# Nanobody mutations against a putative Se/S carrier protein

The target was a putative Se/S carrier protein-like domain-containing protein from a Bacillota bacterium, and the sequence used may represent a single domain of it.

Target sequence: MYILMTFDSTHYALAAETILLEAKLSPDIQPTPRELSASCGLAIAIPLAEREQAKQLLQQNSISYRAIYRVSWADESRRERSYEEE

Starting nanobody (VHH, 126 residues): DVQLVESGGGLVQAGGSLRLSCAASGFLGYELAMYWGRQAPGKGREWVSGIDFRTGSIAYASSVKGRFTISRDNAKNTLYLQMNNLKPEDTALYYCVKLDIFDDEETGEDYLETYWGQGTQVTVSS

In silico complex, binder last:
């Protein structure tokens, strides 16, 4: 299970990644899953343990994000992910 | 596979201008974005300016806004950075980055590829 943050702009996603890396967190930037958006964009995967610190850092730096999801496997086969918006 | 080759760096006096180029070649996926970054000696990497190809959005770091202009020639697949009113603080290795998205037909999942240029040195003397 991990947290996925989505962004309306690649510029916001890249700025977010920089801030999180400078704080020694573990962001992993990736394409926004098609289940969450019809158009391609960037999202950042964050370990669940880092969720609160990441949110606080982005708020403190005025970095806008679109949504936050908890992500897990839909079943034991690990073929599909389940996204639960917070 | 994409290759990025930067050019146009050099030595220039404060107040001068330079135009950087980043030529992209090779197999191109779904183009998401390109941007310029820089790294001054002994400092971390700084994002300078970028273009989001999906939305057409252009953005600049506050330190260069009004002095630098990013543009792209789609026919030549080349990204440009026009740098005016250069300051000694602009001295850095300038590099371009390209973000492409590919569709893995076997898994049906999109994946991100990030390409980095080697960089071109810009040195601004006082």
């Amino acid at each position: 299970m991990y947290i996925l943050m989505t962004f309306d702009s690649t510029h916001y996603a890249l700025a977010a990644e920089t801030i999180l890396l400078e704080a020694k967190l573990s962001p992993d930037i990736q394409p926004t899953p098609r289940e969450l958006s019809a158009s391609c964009g960037l999202a950042i995967a964050i370990p669940l343990a880092e969720r609160e610190q990441a949110k606080q850092l982005l708020q403190q730096n005025s970095i806008s994000y679109r949504a936050i999801y908890r992500v897990s496997w839909a079943d034991e086969s690990r073929r599909e992910r389940s996204y639960e918006e917070e | 596979d994409v290759q990025l080759v930067e050019s146009g760096g050099g030595l220039v006096q404060a107040g001068g201008s330079l135009r950087l180029s980043c030529a992209a070649s090779g197999f191109l996926g779904y183009e998401l974005a390109m941007y310029w970054g820089r790294q001054a000696p002994g400092k971390g990497r700084e994002w300078v300016s970028g273009i989001d190809f999906r939305t057409g959005s252009i953005a600049y770091a506050s330190s260069v806004k009004g002095r630098f202009t990013i543009s792209r020639d789609n026919a030549k697949n080349t990204l440009y950075l026009q740098m005016n009113n250069l300051k000694p603080e602009d001295t850095a290795l300038y590099y371009c980055v390209k973000l492409d998205i590919f569709d893995d037909e076997e898994t049906g999942e999109d994946y991100l590829e990030t390409y980095w240029g080697q960089g071109t040195q810009v040195t601004v003397s006082s």

The site combined the target's helical residues T10, H11, L14, A15, T18, L21, E22 and R34 with strand residues I29, Q30, P31 and L42 and loop residue G41. Numbering runs sequentially along each chain, without an antibody scheme. All structures and binding effects described here were computed, not measured. Each variant was built on the current lead, initially the starting nanobody, and compared with it.

## G50P, D110P and L112P

Three nanobody residues became proline. G50 in CDR2 had only grazed target H11. In CDR3, D110 had rested against target P31 and formed a salt bridge with R34, while L112 had nestled among target I29, Q30, P31 and L42.

The variant ranked far worse and could not be placed reliably on the target. Proline restricts the backbone and removes its amide hydrogen, so distorted loops were a plausible cause, but no single mutation could be blamed.

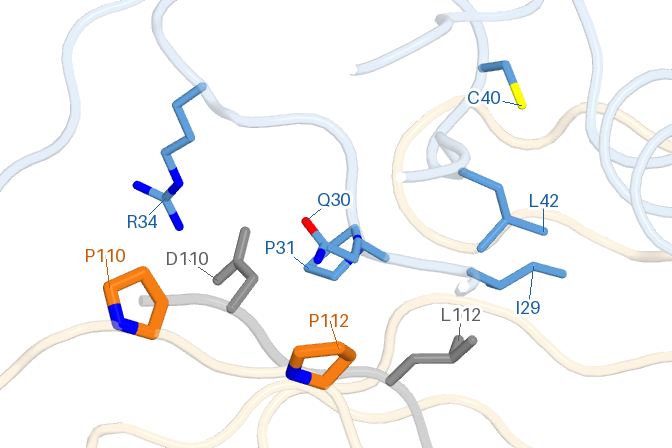
Close-up of L112P and D110P near target I29, Q30, P31, R34 and L42, with old side chains in gray, new ones in orange and target residues in blue. These views use one predicted model apiece and draw its polar contacts as dashes; only those that persist from model to model count as bonds in the text.

## L112Y

Tyrosine replaced the CDR3 leucine that had lain against target I29, Q30, P31 and L42. The calculation disfavored the mutation, and the binding pose became uncertain. This largely nonpolar patch may have suited a compact, branched side chain better than a long aromatic one with a polar tip.

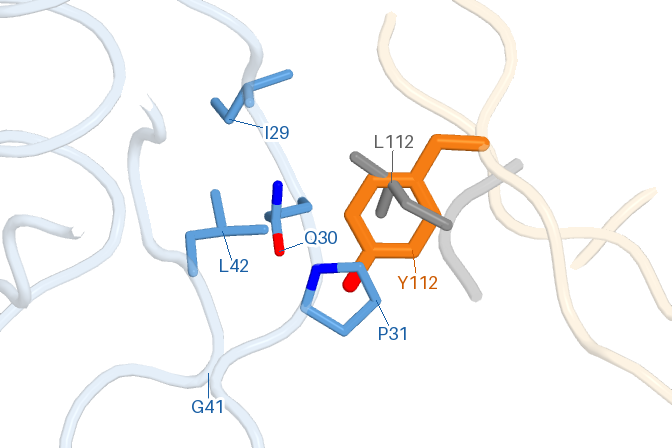
Close-up of L112Y with target I29, Q30, P31, G41 and L42.

## G50R, D52G and I58P

All three mutations fell in CDR2. G50 and I58 had brushed target H11, whereas D52 had sat against target T10 and hydrogen-bonded to it, including to its backbone.

The combination scored far below the current lead, with no dependable pose. Added bulk at 50, lost hydrogen bonds at 52 and a constrained backbone at 58 could each have contributed.

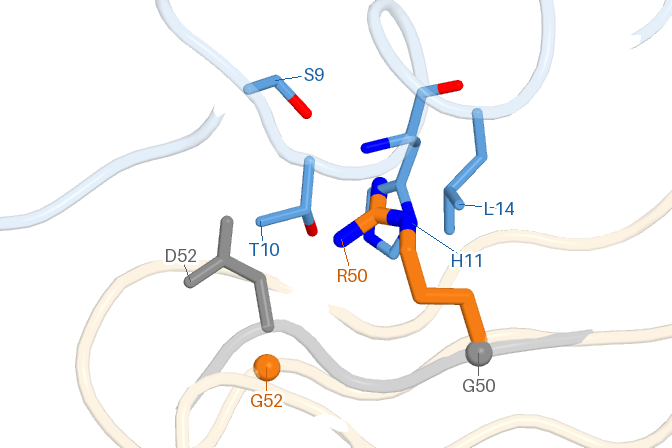
Close-up of G50R and D52G near target S9, T10, H11 and L14, with the variant laid onto the earlier design's pose.

## G50N

Asparagine added a small polar side chain where G50 had just reached target H11. This variant ranked worse. N50 hydrogen-bonded to target T10 and pressed against H11, but nanobody S57 lost its hydrogen bonds to H11, including the one from its backbone. The new side chain apparently gained its contacts at the expense of a more useful arrangement.

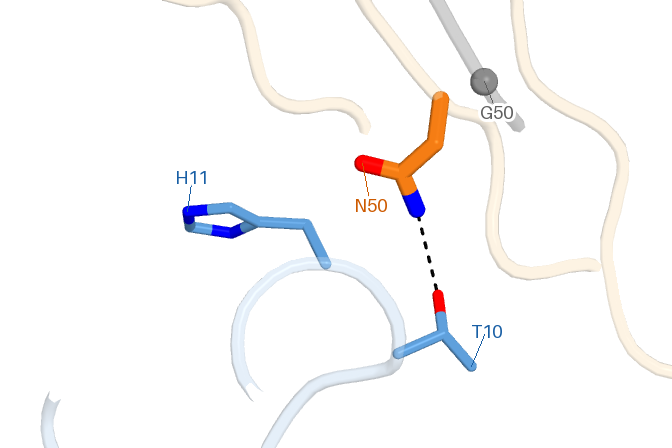
Close-up of G50N with target T10 and H11.

## D110L

Leucine removed the charge from D110, which had contacted target P31 and paired with R34. The mutation was predicted to be harmless but brought no gain, so the current lead kept aspartate. L110 lay against both P31 and R34, suggesting that nonpolar contact could make up for the missing salt bridge.

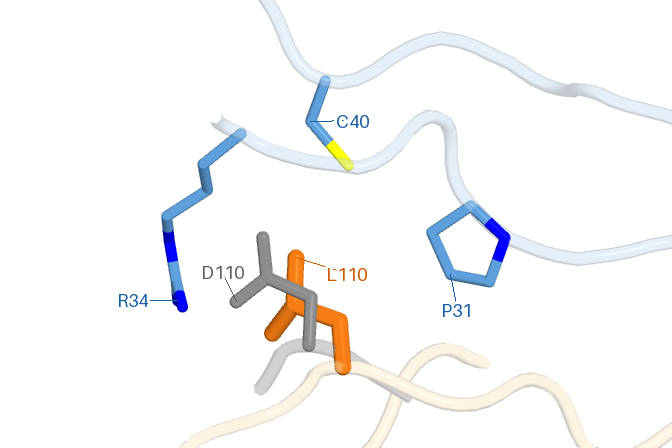
Close-up of D110L with target P31, R34 and C40.

## D52N

D52, the CDR2 hydrogen-bonding partner of target T10, was exchanged for its neutral amide. Binding was predicted to be severely impaired, and the model found no convincing placement. Asparagine is nearly the same size, but loses the charge and replaces an acceptor oxygen with a donor group. The site around T10 therefore seemed to prefer a carboxylate.

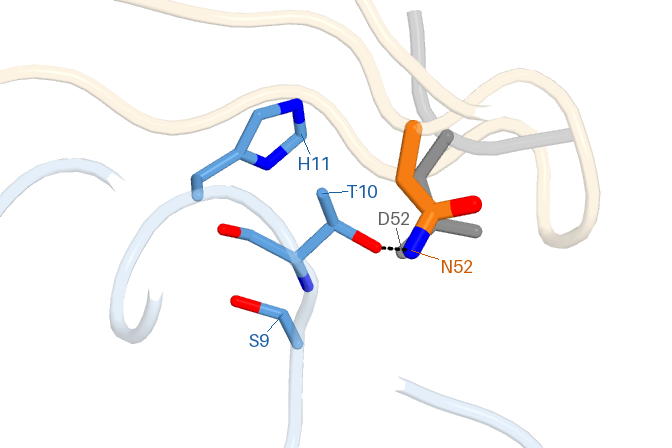
Close-up of D52N with target S9, T10 and H11.

## L32Y, A33G and R54Y

In CDR1, L32 had touched target T10 and L42, and A33 had touched T10. In CDR2, R54 had leaned on target C40 and hydrogen-bonded to its backbone.

Replacing them together was strongly disfavored by the calculation, which left the pose unresolved. The tyrosines may have fitted poorly, or glycine may have loosened CDR1, but these effects were not separated.

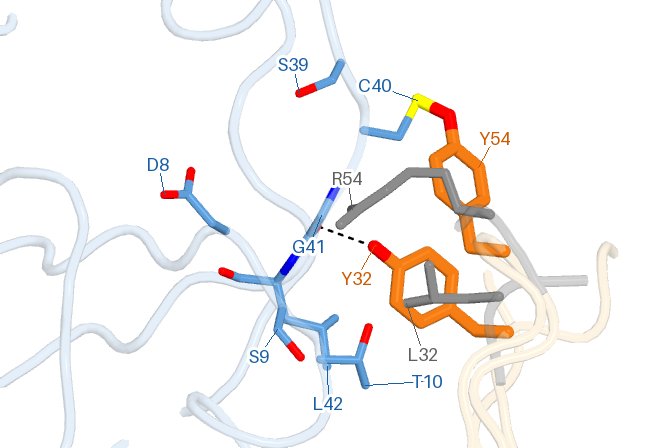
Close-up of L32Y and R54Y with target residues including T10, C40, G41 and L42.

## G50K

A long, positively charged lysine took the place of G50, at the edge of target H11. The variant ranked far worse and had no trustworthy pose. Together with the asparagine result, this suggested that there was little room for a side chain here. Burying a charge may have added to the cost.

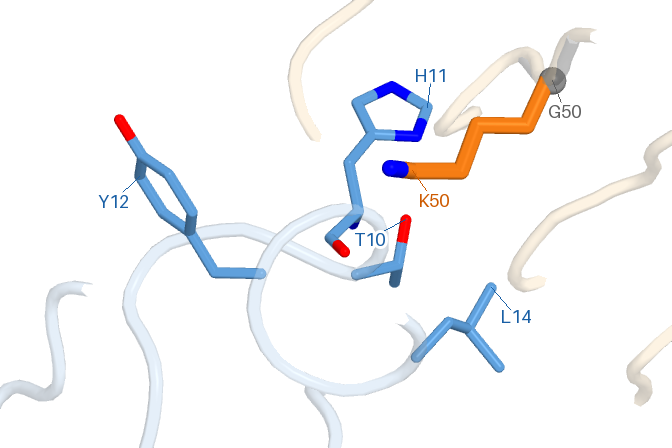
Close-up of G50K near target T10, H11, Y12 and L14, with the variant laid onto the earlier design's pose.

## A33L, D52N and I58L

This variant enlarged A33, which had contacted target T10, neutralized D52, which had hydrogen-bonded to T10, and reshaped I58, which had skimmed H11.

It scored below the current lead. L33 reached target T10 and L14, N52 hydrogen-bonded to T10 and the backbone of C40, and L58 had no lasting contact. Meanwhile, nanobody L32 lost T10 and R54 lost C40. The penalty was smaller than for D52N alone, so the accompanying mutations may have helped accommodate asparagine in a rearranged interface.

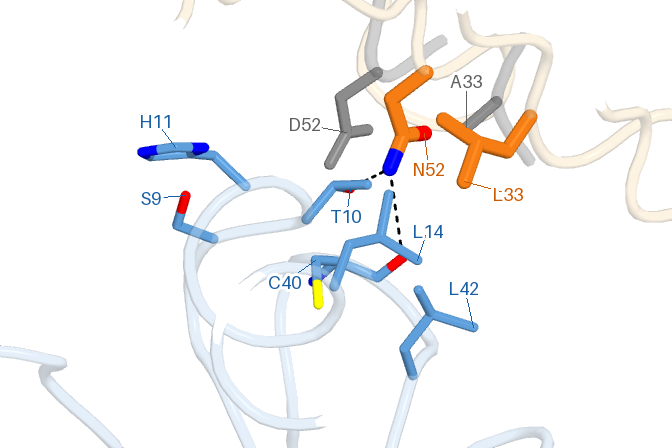
Close-up of D52N and A33L with target residues including T10, L14, C40 and L42.

## D103E

D103 in CDR3 had formed a salt bridge with target R34, and glutamate lengthened it by one methylene group. The mutation was predicted to improve binding, and the variant became the current lead. E103 made the same salt bridge. Its extra reach may have eased the pairing, although the contacts alone did not explain the gain.

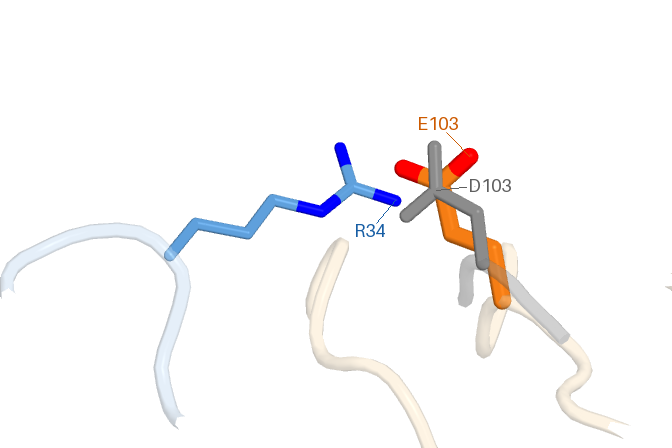
Close-up of D103E with target R34.

## D110E

The same lengthening was applied to D110, the neighbor of target P31 and another partner of R34. The variant scored level with the current lead and was not carried forward. E110 kept the salt bridge but no longer rested on P31. Since leucine had also been tolerated, neither interaction appeared indispensable at this position.

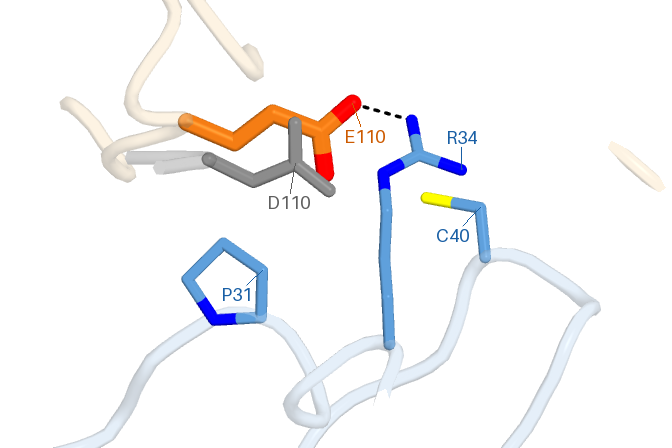
Close-up of D110E with target P31, R34 and C40.

## L99M

L99 in CDR3, which had sat against target L14, became the unbranched, more flexible methionine. The ranking was essentially unchanged, and leucine stayed. M99 contacted target L42 instead of L14, while nanobody L112 lost touch with I29. A hydrophobic residue of similar size seemed able to settle differently at little net cost.

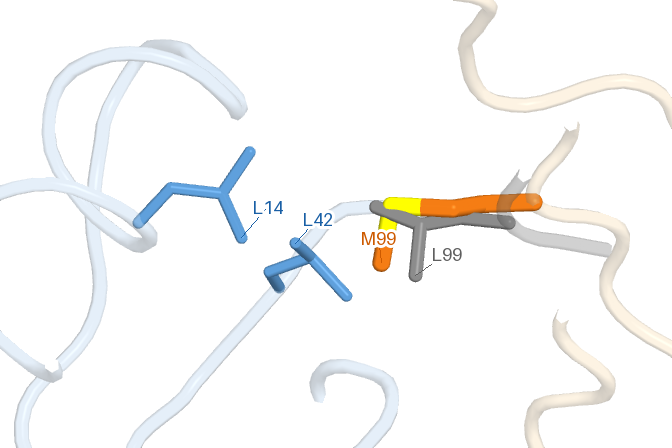
Close-up of L99M with target L14 and L42.

## L99W

Tryptophan next replaced the same leucine beside target L14. This mutation was predicted to be very harmful. W99 still contacted L14, so the list of partners did not account for the drop. Given the tolerance for methionine, the large, rigid ring was probably too bulky for the space.

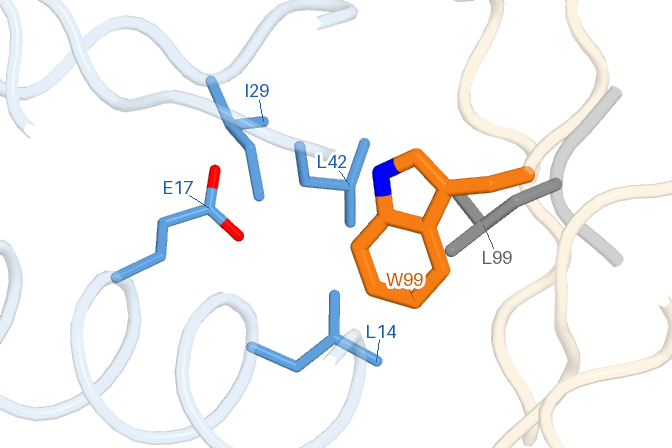
Close-up of L99W with target L14, E17, I29 and L42.

## T55D

T55 in CDR2 had made no persistent contact with the target, and aspartate introduced a negative charge there. The calculation favored this variant, which became the current lead with D103E retained.

D55 also stayed clear of the target. Elsewhere, nanobody I101 lost its contact with target P31, and nanobody E109 lost a salt bridge with target R81. The contacts did not explain the improvement, though an effect on loop shape or overall electrostatics was possible.

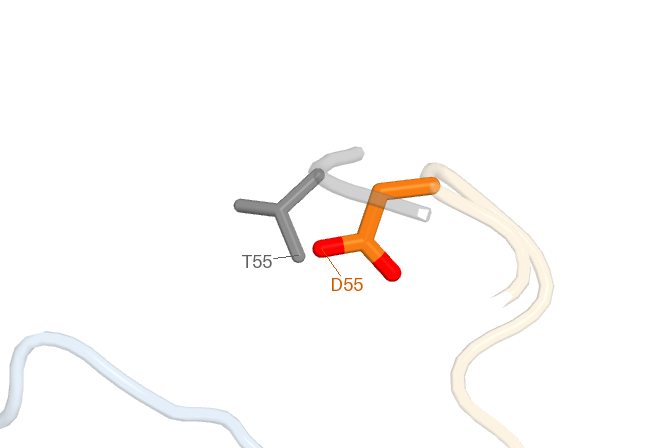
Close-up of T55D, with no target residue near enough to be drawn.

## I51V, E105W and Y111S

I51 in CDR2 had lightly touched target H11. In CDR3, E105 had had no consistent partner, and Y111 had grazed target P31.

With all three replaced, the variant ranked better and became the current lead. V51 and S111 kept the faint contacts of their predecessors, W105 brushed target R34, and nanobody I101 regained P31. These peripheral mutations may have helped CDR3 settle, but none could be credited individually.

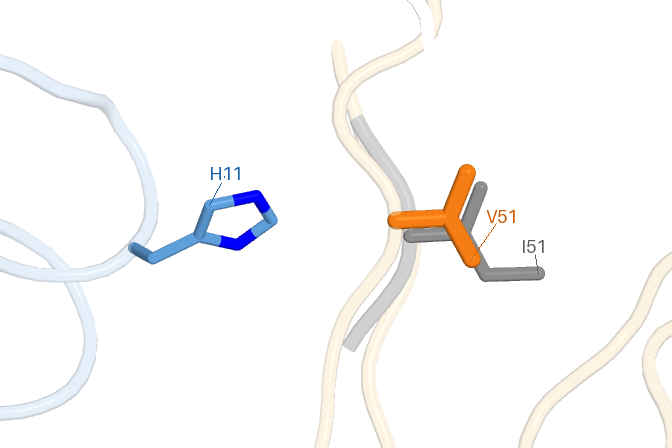
Close-up of I51V with target H11.

## G50Q

Glutamine, neutral and longer than asparagine, replaced the glycine bordering target H11. It scored far below the current lead and yielded no reliable pose. An uncharged side chain was thus also costly, making crowding the likeliest explanation common to the substitutions at position 50.

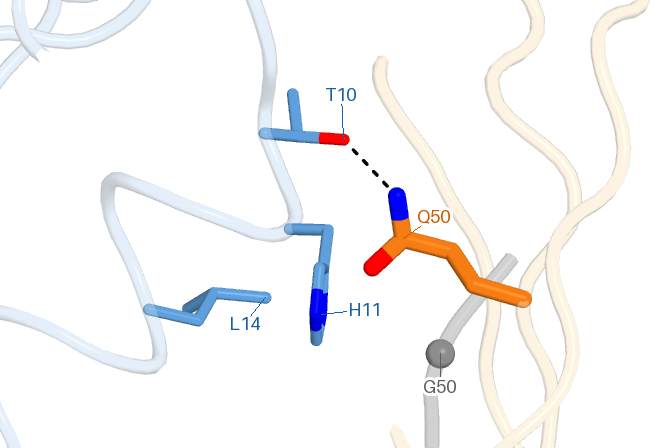
Close-up of G50Q with target T10, H11 and L14.

## The resulting design and the target's preferences

The best design carried I51V, T55D, D103E, E105W and Y111S. It ranked far better than the starting nanobody and had a confidently predicted interface.

Final sequence: DVQLVESGGGLVQAGGSLRLSCAASGFLGYELAMYWGRQAPGKGREWVSGVDFRDGSIAYASSVKGRFTISRDNAKNTLYLQMNNLKPEDTALYYCVKLDIFEDWETGEDSLETYWGQGTQVTVSS

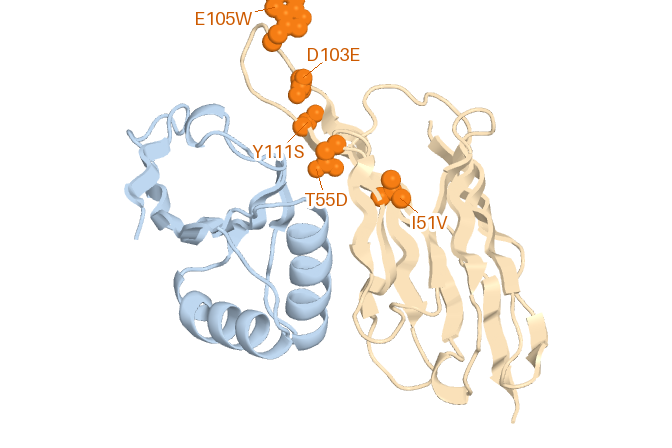
The whole final complex, with the target in pale blue, the nanobody in pale orange and side chains that differ from the start as orange spheres.

Along the target's helical surface, the predictions favored keeping nanobody D52 as a carboxylate hydrogen-bonded to T10, and leaving S57 free to hydrogen-bond to H11, with A59 alongside. Nanobody Y35 and L99 covered target L14. The framework also took part: W47 lay across target H11, L14, A15 and T18, and R45 formed a salt bridge and a backbone hydrogen bond with E22. Positions 35, 45, 47, 57 and 59 were never mutated, so their roles rested on the modelled structures.

On the target's strands, nanobody L112 contacted I29, Q30, P31 and L42, joined by L32 at L42 and I101 at P31. Medium-sized aliphatic residues were favored at 99 and 112. Near target R34, position 110 accepted aspartate, glutamate or leucine. Glutamate was preferred to aspartate at 103, although its salt bridge was not among the final contacts.

The predictions argued against replacing G50, neutralizing D52, and placing tryptophan at 99 or tyrosine at 112. Both variants containing new prolines were also disfavored, though other mutations accompanied each proline. Overall, the calculation favored preserving the close fit around target T10, H11 and L14 and the strand patch, while adjusting residues at the rim of the interface.